# Designing a minibinder against a Luteitalea VOC family protein

The site on this VOC family protein, from an unclassified Luteitalea, combines an exposed β-strand edge with a mixture of greasy, polar and charged side chains. A binder must cover the nonpolar surface without leaving buried polar groups short of hydrogen-bond partners. Every structure and outcome described here is computed, and no affinity has been measured.

Target sequence, possibly a single domain: MSMSAPAARRKEARMSLRSVTPYLHFSGNAAQAIALYVDALGATVEFRQQYKDVPGGQFTAEQGEQIMHATLNIGGSQLMLSDAYPGLQVAPGTNMNVAVHYTDTSIVEAQFAKLAEGGRVETPLQDTFWGARFGQLVDRFGISWMFNAELPAR

Starting binder, 70 residues: MKRWFVTLIAYDEDGNEVDVLPAALEASDKLTEDEIRENALLAYRAAQEWLAKGWTVEIELEEDEEWKEN

Computed backbone of the complex, before any changes:
């Protein structure tokens, strides 16, 4: 019976596709959006780079504070965002939502309400035939969200 | 959060260094250096333009040990 030779290195197979991450675009107010997502959804900032961190840029102080790229963590998932290059504008779309999933209903009402401040509710939170509390909103930055919280089993 | 000095270095198809850009960024202590490099590639328009030309990009990191979060 052989004792181990020096352990042969074993390459673990890695899935080529690693993840899919939403990327949100703003027109100068991404820092304020980050603050909303931290407050409303418990987001944490994993990465932040501002336009003032770009050497040779000709930005006003206000433009320099804008977000060139940020990565947030929300519930263990990443969300990425940036402000368009200073001086450029982005328009909100109508055919996309970021979906927020809850394993129960304990916090969904409070978080939905906070995220909706200054925006609009498209579908108020309501219990559905598929066993979830569901709602939709557009936040004050024009980002569309849907919420689905699992109801207790009957 | 930590602040990092970042140097992005472009190499053309023949392996010649053709551009160098210094920068700075902030990253959570939870990120690995490889994750920080990945985020920097997403953030830097110049890096995206270099990659589109078929060039390669290396990213050197140095922590700013004197920085304190405001």
């Amino acid at each position: 019976m052989s004792m181990s030779a020096p352990a042969a290195r074993r390459k673990e197979a890695r899935m080529s596709l690693r993840s899919v991450t939403p990327y949100l675009h703003f027109s100068g107010n991404a820092a304020q959006a980050i603050a909303l997502y931290v407050d409303a959804l418990g987001a944490t900032v994993e990465f932040r780079q501002q336009y003032k961190d770009v050497p040779g840029g000709q930005f006003t102080a206000e433009q320099g504070e804008q977000i060139m790229h940020a990565t947030l963590n929300i519930g263990g998932s990443q969300l990425m965002l940036s402000d368009a290059y200073p001086g450029l504008q982005v328009a909100p779309g109508t055919n996309m939502n970021v979906a927020v999933h809850y394993t129960d209903t304990s916090i969904v009402e409070a978080q939905f309400a906070k995220l909706a401040e200054g925006g609009r509710v498209e579908t108020p939170l309501q219990d559905t035939f598929w066993g979830a509390r569901f709602g939709q909103l557009v936040d004050r930055f024009g980002i569309s969200w849907m919420f689905n919280a699992e109801l207790p089993a009957r | 959060m930590k602040r990092w000095f970042v140097t992005l270095i472009a190499y053309d198809e023949d392996g010649n260094e053709v551009d160098v850009l210094p920068a700075a960024l902030e990253a959570s202590d939870k990120l690995t250096e490889d994750e920080i490099r990945e985020n920097a590639l997403l953030a830097y328009r110049a890096a995206q333009e270099w990659l589109a030309k078929g060039w390669t990009v290396e990213i050197e990191l140095e922590e700013d040990e004197e920085w304190k979060e405001n």

The binder's second strand runs along target residues Glu46 to Gln49, while its helix faces His69, Thr71 and Met80. Each mutant is made from the running best, initially the starting binder, and compared with it.

## 1. Asparagine 39 to tyrosine

Asn39, in the binder's helix, rests against target Phe47 and His69 and hydrogen-bonds to His69 and Thr71. The tyrosine mutant comes out far behind in the prediction. No reliable binding arrangement emerges, probably because a large ring cannot fit where the small amide makes its bonds.

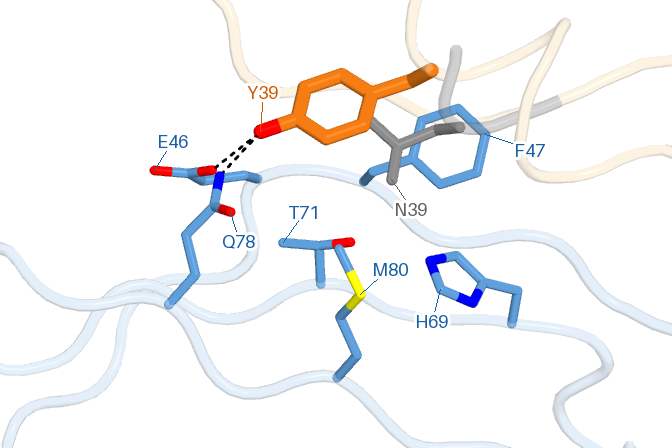
Asparagine 39 (gray) to tyrosine (orange), with target residues including Phe47, His69 and Thr71 in blue. Throughout, dashed lines are the polar contacts of just the one model drawn; the discussion ignores those that don't recur across predictions.

## 2. Isoleucine 36 to valine

The binder's helical Ile36 only grazes target Phe47. Valine falls behind in the prediction, and the binder's placement becomes uncertain. So faint a contact hardly explains this, although the missing methyl group may support the binder's own packing.

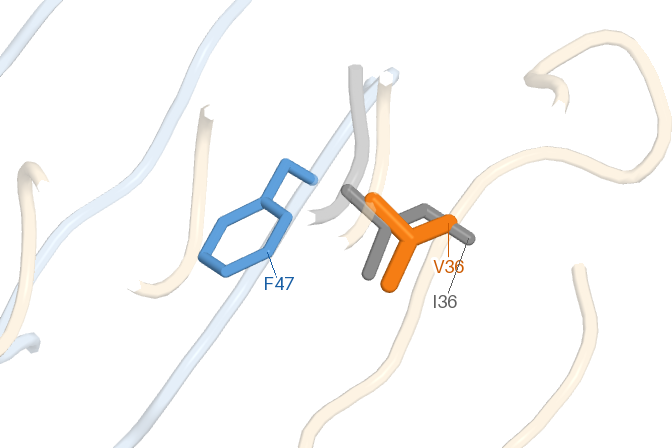
Isoleucine 36 to valine, beside target Phe47.

## 3. Alanine 27 to arginine

Ala27, on the binder's second strand, lies just within reach of target Glu46 and Phe47. The prediction puts arginine behind. The complex cannot be modelled with confidence, suggesting that a long, charged side chain crowds this spot despite the nearby glutamate.

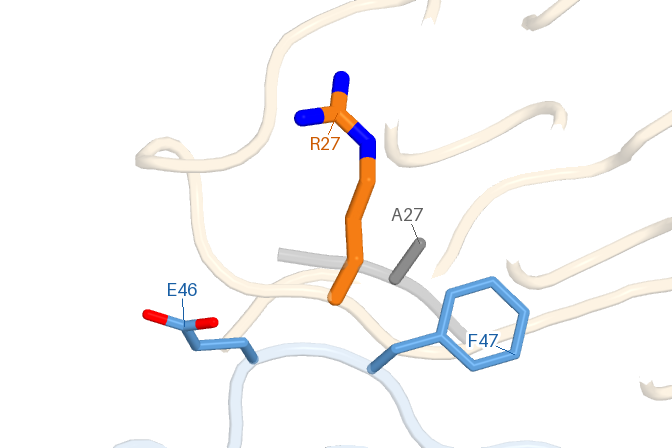
Alanine 27 to arginine, with target Glu46 and Phe47.

## 4. Asparagine 39 to glutamine

Binder Asn39 supplies the helix's hydrogen bonds to target His69 and Thr71. Glutamine comes out about level and is not retained. It preserves both bonds and lies against Phe47 and Thr71, so the site appears to accept a slightly longer amide.

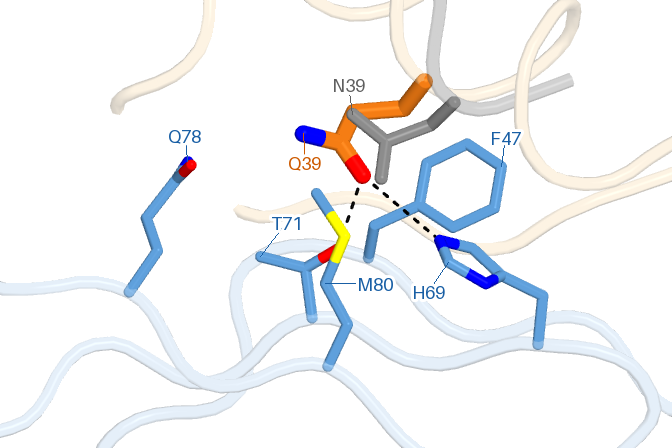
Asparagine 39 to glutamine, among target Phe47, His69, Thr71, Gln78 and Met80.

## 5. Glutamate 26 to glutamine

Glu26, on the binder's second strand, engages target Arg48 through a backbone hydrogen bond and a salt bridge. This mutant comes out behind, with no dependable docked position. Glutamine is similar in size and offers the same backbone, making the lost negative charge the likely cause.

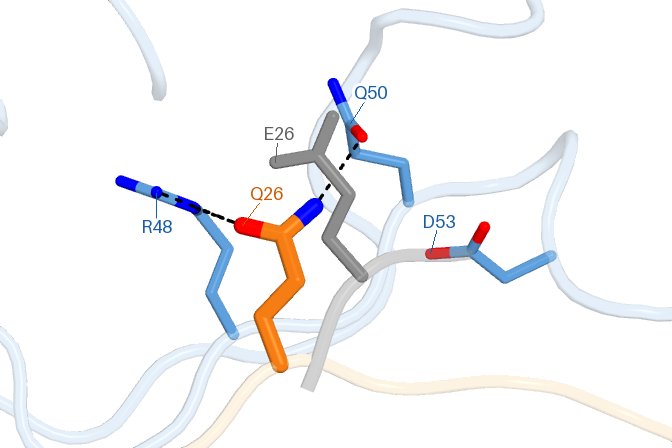
Glutamate 26 to glutamine, near target Arg48, Gln50 and Asp53.

## 6. Arginine 3 to valine

From the binder's first strand, Arg3 forms a salt bridge with target Asp53. The prediction is essentially unchanged with valine, and arginine stays. Val3 makes no persistent target contact, so the bridge seems dispensable, or its loss is offset by valine's preference for strands.

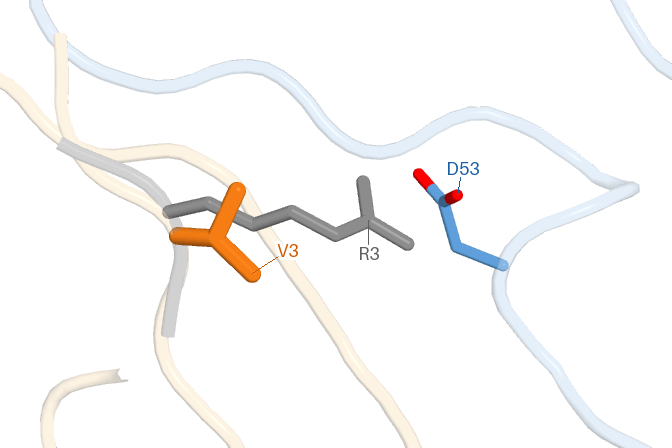
Arginine 3 to valine, with target Asp53.

## 7. Leucine 31 to methionine

Leu31 sits in the binder loop before the helix, against target Glu46. Methionine comes out ahead in the prediction and enters the running best. Met31 touches Phe47 as well as Glu46; its flexible, unbranched chain plausibly reaches aromatic surface that leucine misses.

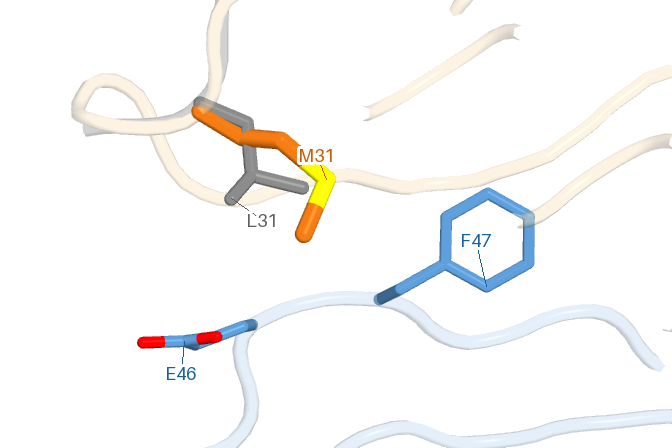
Leucine 31 to methionine, beside target Glu46 and Phe47.

## 8. Glutamate 33 to phenylalanine

Glu33, early in the binder's helix, has no lasting contact with the target. The prediction places phenylalanine ahead, and it is carried forward with Met31. Phe33 also makes no stable target contact, so the interface contacts do not explain the gain.

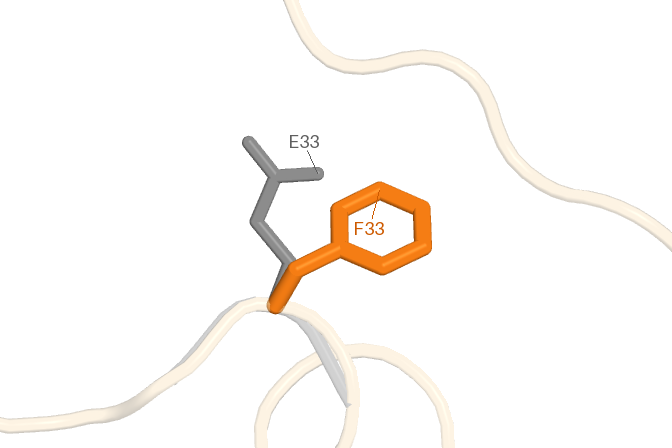
Glutamate 33 to phenylalanine, with no target residue close enough to draw.

## 9. Proline 22 to lysine

Pro22, on the binder's second strand, nestles against Pro55 in a target loop. The mutant lands far behind in the prediction. Lys22 scarcely reaches Pro55, but the larger cost may be losing proline's rigid backbone or placing a charge beside a nonpolar loop.

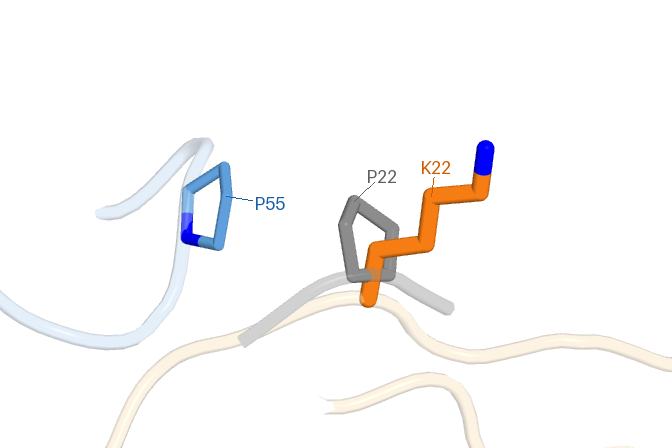
Proline 22 to lysine, next to target Pro55.

## 10. Tyrosine 44 to asparagine

In a binder loop after the helix, Tyr44 leans on target Val54 and Met68. Asparagine comes out far ahead and joins Met31 and Phe33 in the running best. Asn44 gives up that packing and hydrogen-bonds to target Gln49, while binder Pro22 loses its contact with Pro55. A small amide may satisfy Gln49 and let the binder seat more comfortably than the bulky ring allows.

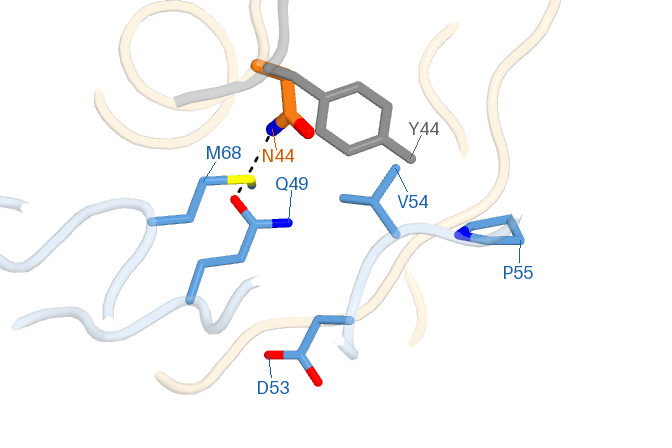
Tyrosine 44 to asparagine, with target Gln49, Asp53, Val54, Pro55 and Met68.

## 11. Leucine 25 to proline

Leu25, on the binder's second strand, covers target Phe47 and Gln49. With proline, the design drops far behind in the prediction and has no trustworthy placement. Proline removes leucine's hydrophobic reach and the backbone NH, probably distorting the strand that pairs with the target.

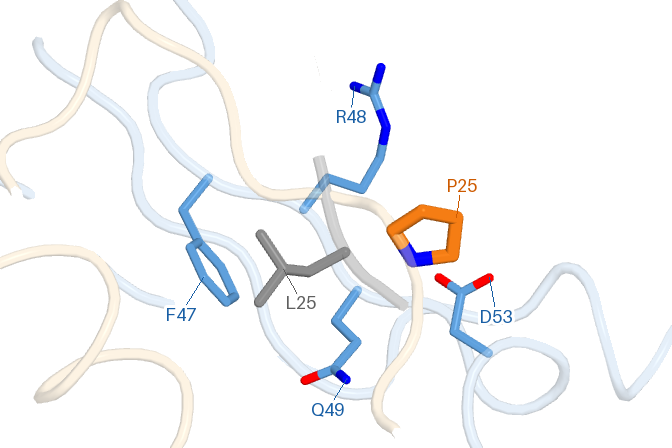
Leucine 25 to proline, with the mutant laid onto the earlier design's pose beside target Phe47, Arg48, Gln49 and Asp53.

## 12. Alanine 24 to threonine

Binder Ala24, on the same strand, makes backbone hydrogen bonds to target Gln49 and Asp53 and touches Asp53. Threonine finishes roughly even, so alanine remains. Thr24 keeps these contacts and adds a hydrogen bond to Asp53, which may merely replace one to water.

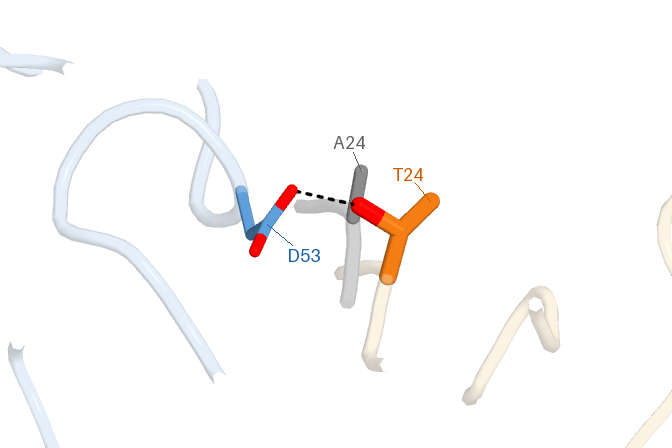
Alanine 24 to threonine, beside target Asp53.

## 13. Asparagine 39 to lysine

In the running best, Asn39 contacts target Phe47 and hydrogen-bonds to His69 and Thr71. The prediction leaves lysine far behind. Lys39 retains Phe47 and Thr71 but loses the His69 bond. The binder shifts, separating its Leu21 from target Val54 and its Leu42 from His69 and Met80. Taken with tyrosine and glutamine, this suggests a need for a modestly sized, neutral group that can both donate and accept hydrogen bonds.

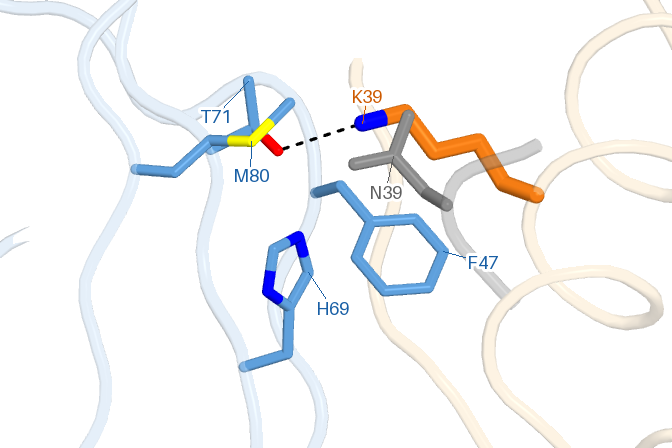
Asparagine 39 to lysine, with target Phe47, His69, Thr71 and Met80.

## 14. Leucine 21 to tryptophan

Leu21, on the binder's second strand, meets target Val54. Tryptophan comes out behind in the prediction. It still touches Val54, and binder Pro22 regains Pro55, but the bond from binder Asn44 to Gln49 disappears. The larger ring may nudge the binder into a less favorable position.

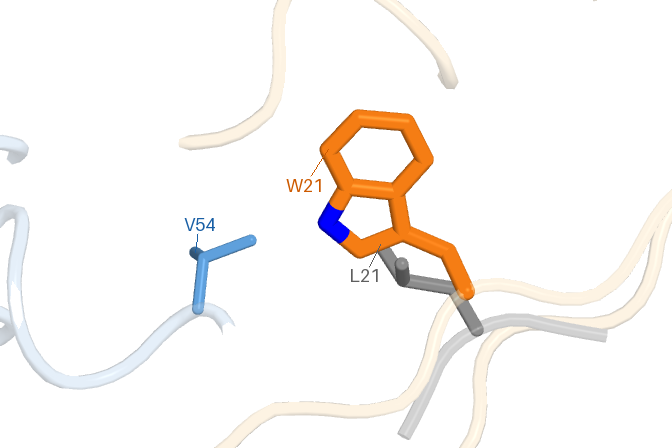
Leucine 21 to tryptophan, beside target Val54.

## 15. Glutamate 38 to aspartate

Glu38, in the binder's helix, forms a salt bridge with target Arg18. Aspartate makes little difference to the prediction and is not adopted. The bridge survives, presumably because the flexible arginine accommodates a shorter acid.

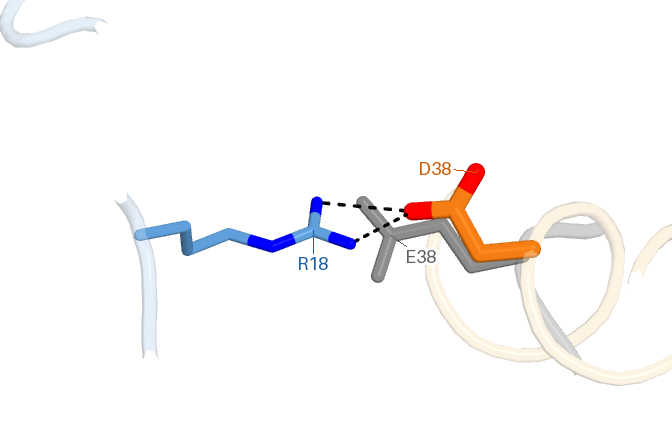
Glutamate 38 to aspartate, with target Arg18.

## 16. Alanine 43 to glutamate

The binder's helical Ala43 rests on target His69. The glutamate mutant comes out about level, leaving the running best unchanged. Glu43 touches both His69 and Tyr23. Elsewhere, binder Pro22, Leu42 and Arg45 gain contacts with target Pro55, Tyr23 and Tyr85, respectively, while Leu21 leaves Val54 and Leu42 leaves His69 and Met80. The gains and losses appear to cancel.

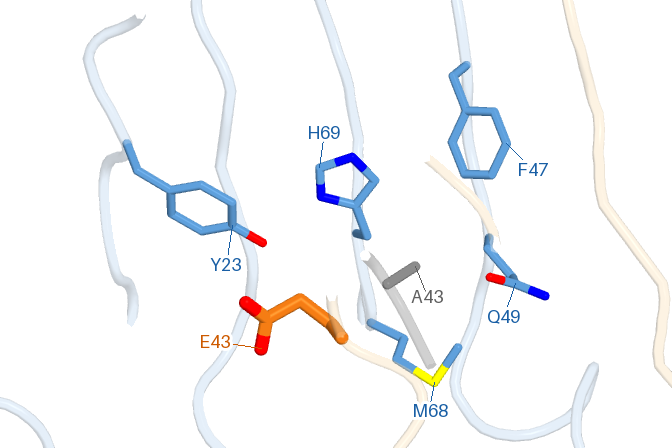
Alanine 43 to glutamate, among target Tyr23, Phe47, Gln49, Met68 and His69.

## The resulting design

The overall best combines leucine 31 to methionine, glutamate 33 to phenylalanine and tyrosine 44 to asparagine. It comes out far ahead of the starting binder in the prediction, with a confidently modelled interface.

Final sequence: MKRWFVTLIAYDEDGNEVDVLPAALEASDKMTFDEIRENALLANRAAQEWLAKGWTVEIELEEDEEWKEN

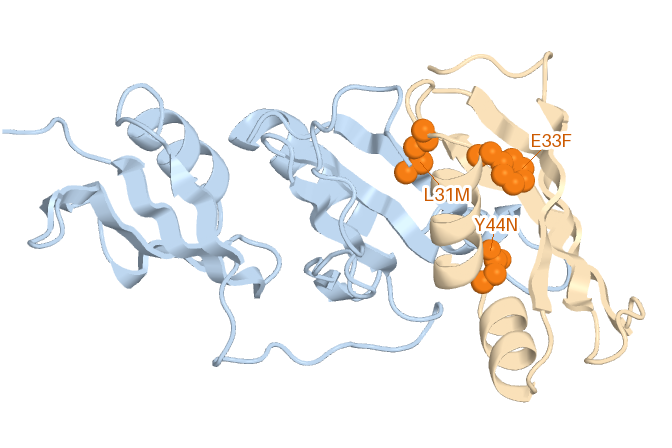
The final complex, with the target in pale blue, the binder in pale orange and side chains that differ from the start as orange spheres.

## What this target wants from a binder

The predictions favor an undistorted binder strand, with residues 24, 26 and 28 making backbone hydrogen bonds to target Gln49 and Asp53, Arg48, and Glu46, respectively. Position 26 does best with a negative charge facing Arg48. Hydrophobic side chains surround target Phe47: Leu25, Met31 and, more distantly, Ile36.

From the helix, the predictions favor an amide at position 39, either asparagine or glutamine, bonding to target His69 and Thr71. Just beyond it, they prefer a small amide at 44, facing Gln49, to tyrosine. Binder Leu42 covers His69 and Met80, although it is never mutated here. Phe33 is favored for reasons the contacts do not reveal. Either acid serves at 38, and positions 3, 24 and 43 tolerate the substitutions tried.

The predictions disfavor proline at 25, tyrosine or lysine at 39, lysine in place of Pro22, and the larger side chains tried at 21 and 27. They also disfavor neutralizing Glu26 or shortening Ile36. Across these mutants, extra contacts alone do not ensure a better predicted fit.